Mutations in a nanobody directed at an LppP/LprE family lipoprotein

The surface covered by the nanobody lay mainly on several strands of the target, an LppP/LprE family lipoprotein from Actinomycetes, and extended to nearby loops and a short helix. Every structure and binding outcome described here was computed rather than measured.

Target sequence: MDFEWAPEQAELENYDNCAALSWILITARGGTVSTPWQIILFHQGEFIGTATYTSFGFYPNVSRIDDASIEVDYRYPLEGEGNAGASGSAISTFTYDEATGEVIHAGEFPPTQ

Starting nanobody: QVQLQESGGGLVQAGGSLRLSCAASGSDSSIAVAGWYRQAPGKQRELVAVIYGDATVYADSVKGRFTISRDNAKNTVYLQMDSLRPEDTAVYYCNALLDDDLFKPYWGQGTQVTVSS

Predicted complex (target, then binder):
């Protein structure tokens, strides 16, 4: 199955210049493998980082917890599934911490194999 | 010392074009994520465009007229602005994350774009 490249119009619907934390979900084009997904994080509309150093090969399900926090359901193949499987679920939260100005991670990431 | 150096702003008539550049210097690391913001007098700073790898995202107000791009060899990000309108008048800022620290954003000093009617 051919990749459908991320359109130039990937949406800003979750970007919010008033929120303590908001995000843009984006995928990089190119490569011979599944295009990875990355979550770009913003505080009051300005870049503060990405959710992770690495990107993950499945679409993460991102939902808002409150003004400063999001929950991310990272999908991954379970042991014994091929790379087309994605029954695994790793739940993370990311919270903007007003005291430090940093984003705090809690929860799990997909296992490294 | 990492620095982002913006250039390419100026005065242009409505319907014209400008190309902004944002070059990263002071590090061996490549730009990982970059974006352009703009701020018109009396308004909040707003996001214009973001690039990550080859993927791009645009504000609705500039879709079809502006193009963000990058040149990895020069560690530089561009904003091609076509079909300019007076409401595009603003100071334009670039913002970037480098590969060595995706949690440390850098900002340029801004470049003025003025579109006369």

Residues were numbered sequentially along each chain, not by an antibody scheme. Each design was compared with the template, the best sequence up to that point, which was initially the starting nanobody.

The Y52A/F103G variant was predicted to bind far worse and was dropped. In the template, CDR2 Tyr52 had rested against target Ile26, Ala28 and Gln38, and CDR3 Phe103 against target Thr50. With both rings removed, no reliable complex was obtained, and the two effects could not be separated.

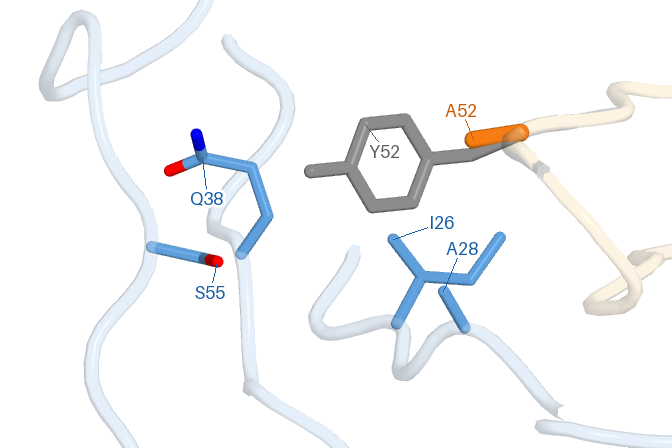
Y52A laid onto the template's pose near target Ile26, Ala28 and Gln38, with the old side chain gray, the new one orange and target residues blue. Here and below, any dashes link polar atoms that lie close in one sampled model; the description keeps to bonds found in a majority of the models.

Variant N95V showed a predicted gain in affinity and became the template. Both side chains at this CDR3 position touched target Phe47, and valine probably suited the aromatic ring better than a polar amide did. The gain came despite a lost contact between framework Leu47 and target Leu12.

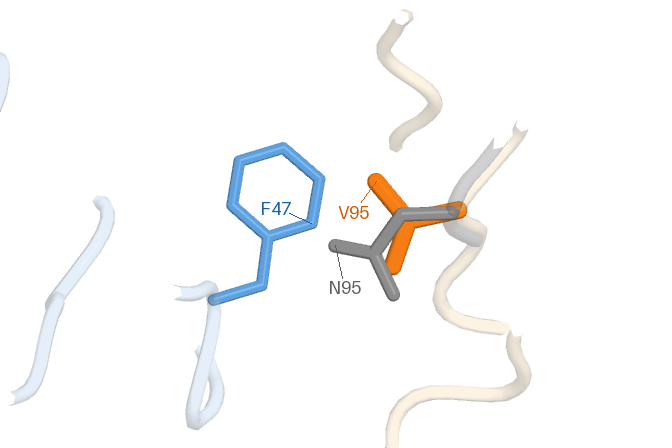
N95V beside target Phe47.

V33F sharply lowered predicted binding. CDR1 Val33 had also lain against target Phe47, and the variant could not be placed with confidence. Phenylalanine preserved the hydrophobic character, so its bulk was the likely problem.

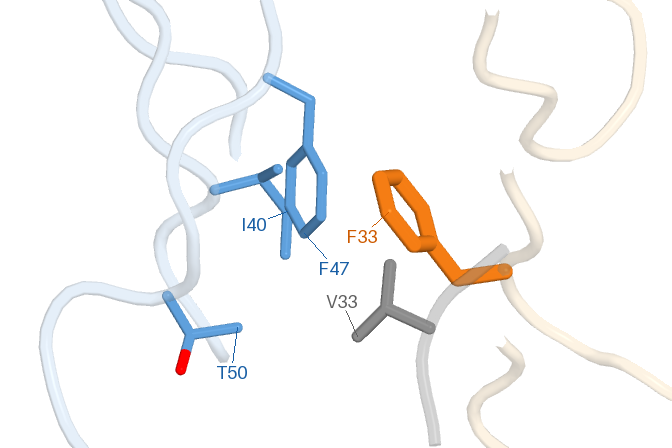
V33F with target Ile40, Phe47 and Thr50.

Relative to the template, D54G with V95N gave a poorer predicted binder. CDR2 residue 54 only grazed target Ala28 and Arg29 before and after, while residue 95 stayed against target Phe47. The loss was consistent with undoing N95V, although the glycine may have contributed.

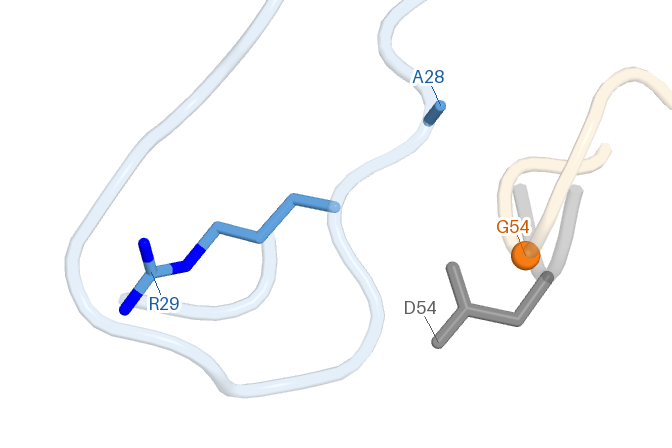
D54G near target Ala28 and Arg29.

Y52W was estimated to diminish binding greatly. The template's tyrosine had met target Ile26, Thr27 and Gln38, whereas tryptophan yielded no dependable pose. An aromatic ring alone was evidently insufficient, perhaps because the larger indole fitted poorly.

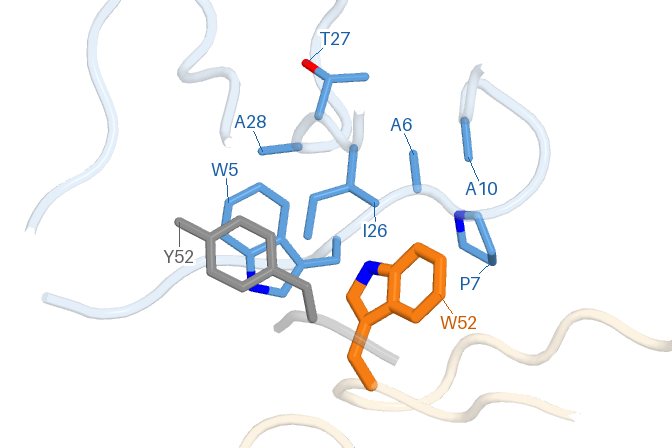
Y52W with target Trp5, Ile26, Thr27 and Ala28.

The V50I/D54R variant brought no clear predicted gain or loss, and the template was retained. In CDR2, residue 50 exchanged target Phe47 for Phe42, and Arg54 found no stable partner. Binder Tyr37 and Leu97 gained contact with target Phe47, binder Val57 shifted from target Glu11 to Ile24, and binder Trp107 left target Glu46. These changes may have offset one another.

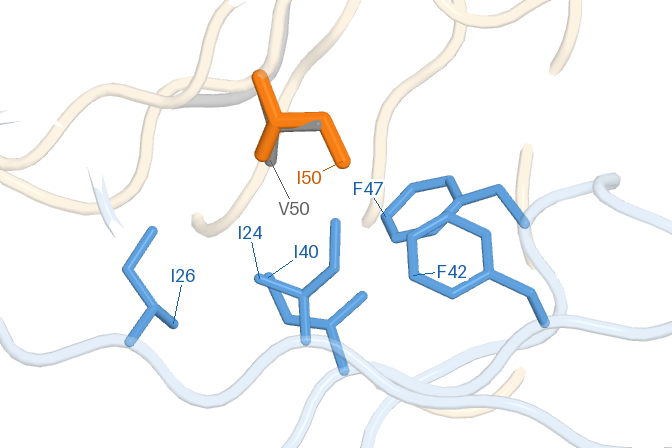
V50I with target Ile40, Phe42 and Phe47.

Variant V50T/Y52L showed a large loss in predicted affinity, and its position on the target was uncertain. It placed a hydroxyl where binder Val50 had touched target Phe47 and removed the ring beside target Ile26, Thr27 and Gln38. Either change could have been responsible.

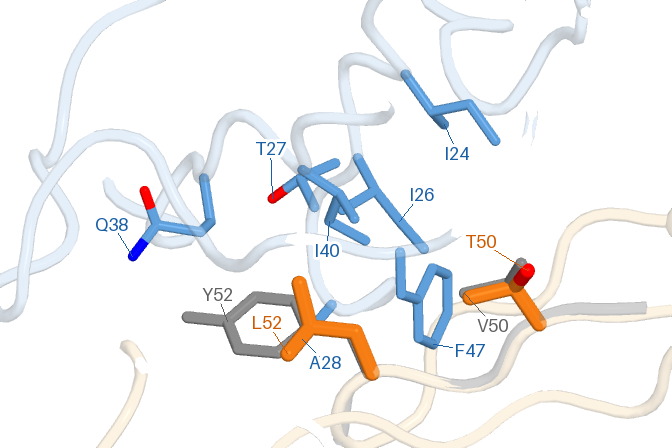
V50T and Y52L laid onto the template's pose near target Ile26, Gln38 and Phe47.

Y52L alone also lowered predicted binding steeply and left no credible pose. It was therefore sufficient to explain the preceding result, leaving the effect of V50T unknown. Leucine lacks both the flat ring and the hydroxyl that tyrosine could offer to target Ile26 and Gln38.

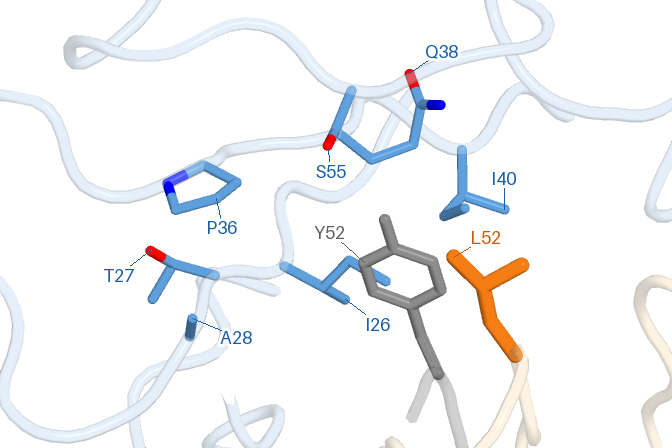
Y52L with target Ile26, Thr27 and Gln38.

Together, V33E and V57L made the nanobody a far poorer predicted binder, with no reliable placement. The first put a charge where valine had met target Phe47, which was probably costly. The second enlarged a CDR2 side chain lodged against target Glu11, Leu12 and Ile26, and may have added to the loss.

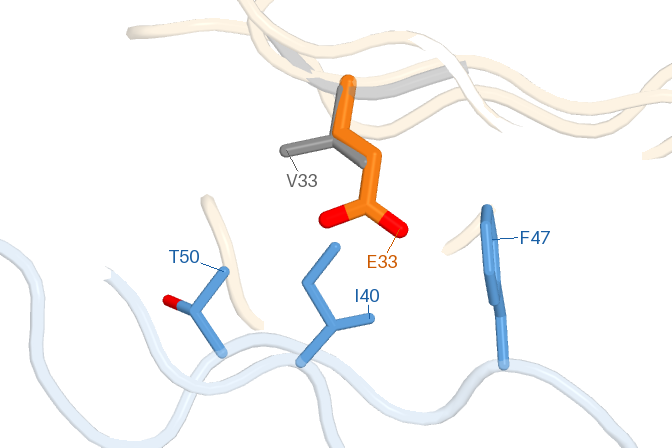
V33E laid onto the template's pose near target Ile40, Phe47 and Thr50.

G35D was estimated to weaken binding greatly. CDR1 Gly35 had only brushed target Phe47, but the variant adopted a different pose, in which Asp35 lay against target Gly82, Asn83 and Ala84 and hydrogen-bonded to the backbone of Asn83, Ala84 and Gly85. The original site apparently could not accommodate a carboxylate there.

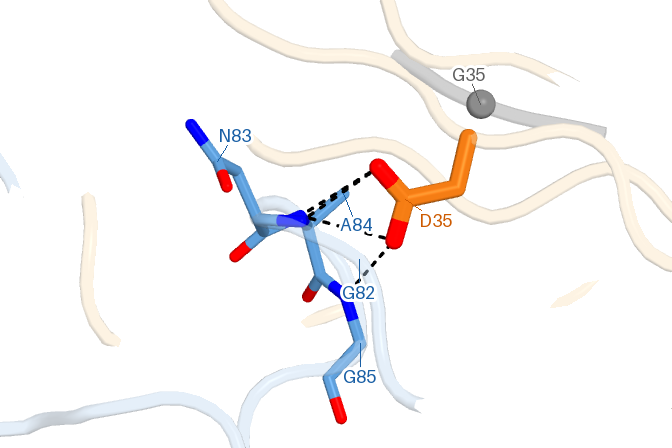
G35D with target Gly82, Asn83, Ala84 and Gly85, the template laid onto the new pose.

The G35L/V50F variant was dropped, as it was predicted to bind far worse. Both mutations added bulk next to target Phe47, and no well-defined complex emerged. Crowding was a plausible cause, though it could not be assigned to one position.

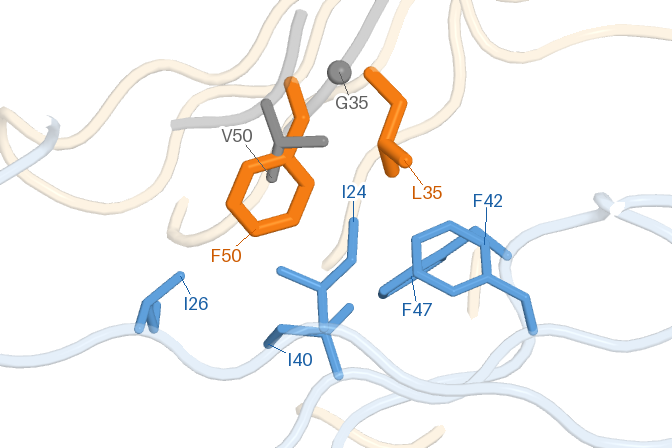
G35L and V50F with target Ile40, Phe42 and Phe47.

Variant P105D showed a large predicted loss in affinity and could not be positioned reliably. CDR3 Pro105 had covered target Phe47 and Ile48. Aspartate brought charge to this nonpolar contact and may also have loosened a loop that proline had restrained.

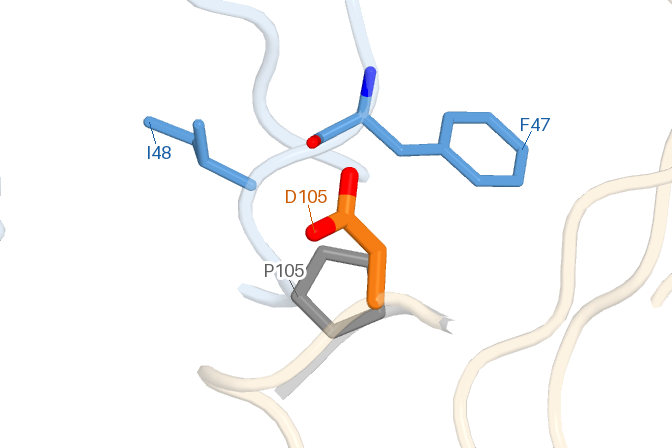
P105D laid onto the template's pose near target Phe47 and Ile48.

V57R with D99A greatly lowered predicted binding, leaving the pose unresolved. Binder Val57 had sat against target Glu11, Leu12 and Ile26, whereas CDR3 Asp99 had scarcely reached target Tyr53. The long, charged arginine was the likelier cause despite the nearby glutamate, but it was not tested alone.

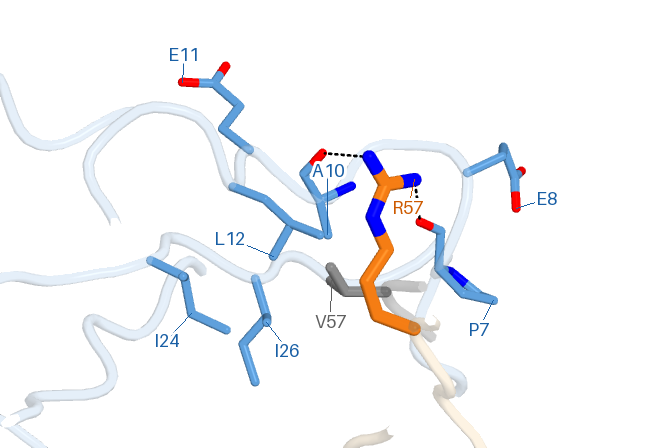
V57R with target Glu11, Leu12, Ile24 and Ile26.

Relative to the template, Y52A with D54E produced a far poorer predicted binder with no trustworthy pose. Binder Asp54 had made only marginal contact with target Ala28 and Arg29. Loss of the tyrosine from target Ile26, Thr27 and Gln38 was thus the more probable explanation.

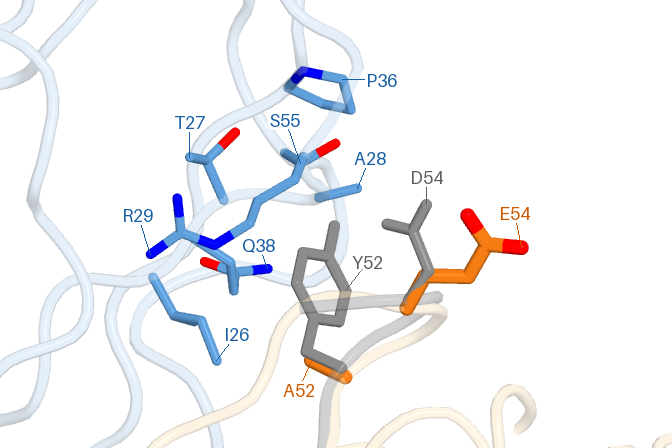
Y52A and D54E laid onto the template's pose near target Ile26, Arg29 and Gln38.

The pair Y52Q and A55L was estimated to diminish binding greatly. Binder Gln52 kept target Gln38 but lost Ile26 and Thr27, while CDR2 Leu55 added target Thr27 to alanine's contacts with Ile26 and Ala28. Binder Val50 and Pro105 left target Phe47 as Tyr37 and Leu97 reached it, and binder Val57 gained target Ile24. The new contacts apparently did not make up for the missing ring.

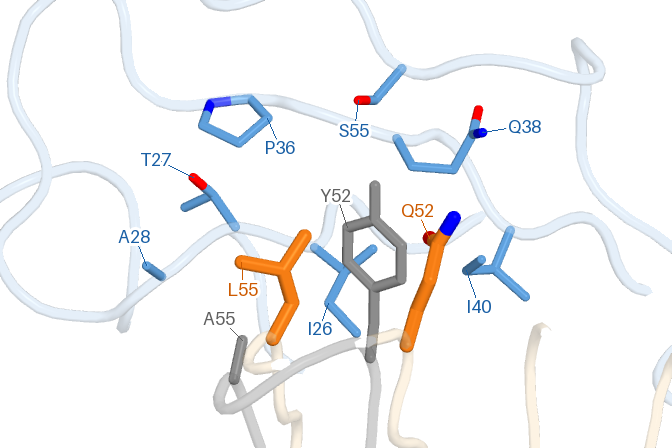
Y52Q and A55L with target Ile26, Thr27, Ala28 and Gln38.

The Y58M/L97S variant was predicted to bind better and was kept as the template. CDR2 residue 58 remained at the margin of target Leu12, while CDR3 residue 97 moved from target Gly49 to Phe47. Binder Val57 gained target Ile24, and binder Val50 lost target Phe47. These contacts did not clearly explain the gain, and neither mutation was isolated.

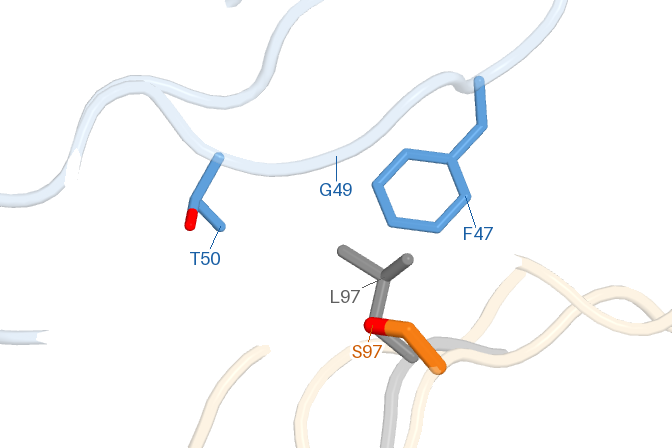
L97S with target Phe47, Gly49 and Thr50.

Variant D54A/F103R showed a predicted gain in affinity and replaced the template. Binder Phe103 had lain against target Thr50, Thr52 and Tyr53. Arginine instead hydrogen-bonded to the backbone of target Thr50, Ala51 and Val103 and rested against that valine. Binder residue 54 remained peripheral, passing from target Arg29 to Ala28. The new hydrogen bonds offered a plausible explanation, although D54A may have shared in the gain.

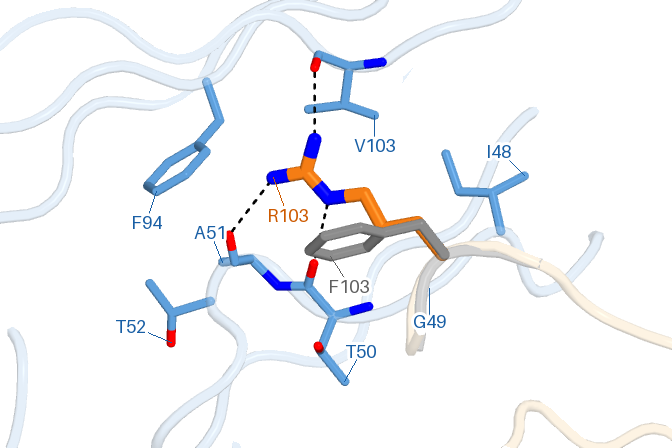
F103R with target Thr50, Ala51 and Val103.

L102S with R103K lowered predicted binding. Binder Lys103 touched target Thr52 and Tyr53 but lost arginine's backbone hydrogen bonds, suggesting that positive charge alone was not enough. CDR3 Ser102 hydrogen-bonded to target Thr50 but gave up leucine's contact with Tyr53. Binder Asp99 lost its backbone hydrogen bond to target Tyr53 and binder Tyr52 left target Ser55, while binder Tyr37 gained target Glu46. The two mutations' shares remained uncertain.

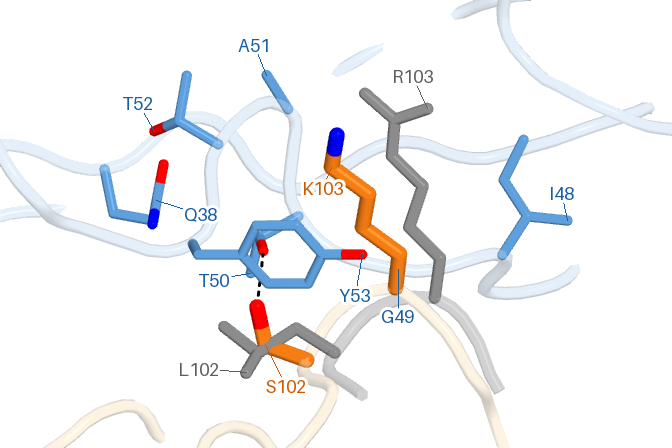
L102S and R103K with target Thr50, Ala51, Thr52 and Tyr53.

The best design overall carried D54A, Y58M, N95V, L97S and F103R. It was predicted to bind far better than the starting nanobody, with a confidently modelled interface.

Final nanobody: QVQLQESGGGLVQAGGSLRLSCAASGSDSSIAVAGWYRQAPGKQRELVAVIYGAATVMADSVKGRFTISRDNAKNTVYLQMDSLRPEDTAVYYCVASLDDDLRKPYWGQGTQVTVSS

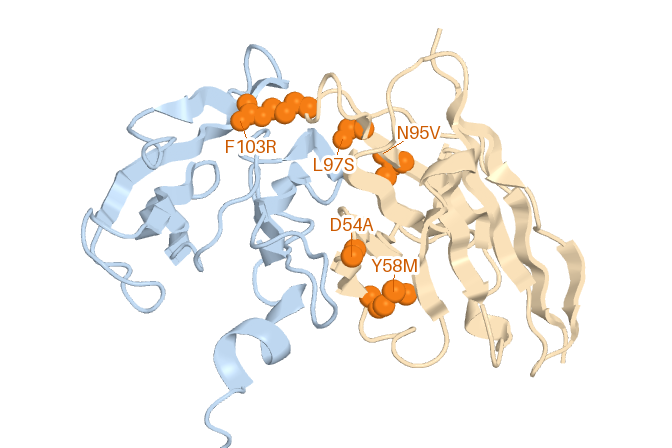
The final complex, with the target pale blue, the binder pale orange and side chains that differ from the start as orange spheres.

Overall, the predictions favored compact, uncharged side chains around target Phe47, supplied by binder Val33, Val95, Ser97 and Pro105, with glycine retained at 35. They favored tyrosine at binder position 52, against target Ile26 and Ser55 and hydrogen-bonded to Gln38, as every design replacing it fared far worse. The neighboring patch of target Leu12, Ile24 and Ile26 appeared to suit binder Val57.

In CDR3, the predictions favored Leu102 against target Thr50 and Tyr53 together with Arg103 bonded to the target backbone, though only paired mutations supported this. The framework contributed a salt bridge from Arg45 to target Glu46, hydrogen bonds from Tyr37 to the backbone of target Gly45 and Phe47, and Leu47 against target Tyr15 and Phe42, none of which was tested by mutation. Binder position 54 appeared comparatively tolerant. The changes to avoid, by these predictions, were large side chains or negative charges beside target Phe47 and any replacement of binder Tyr52.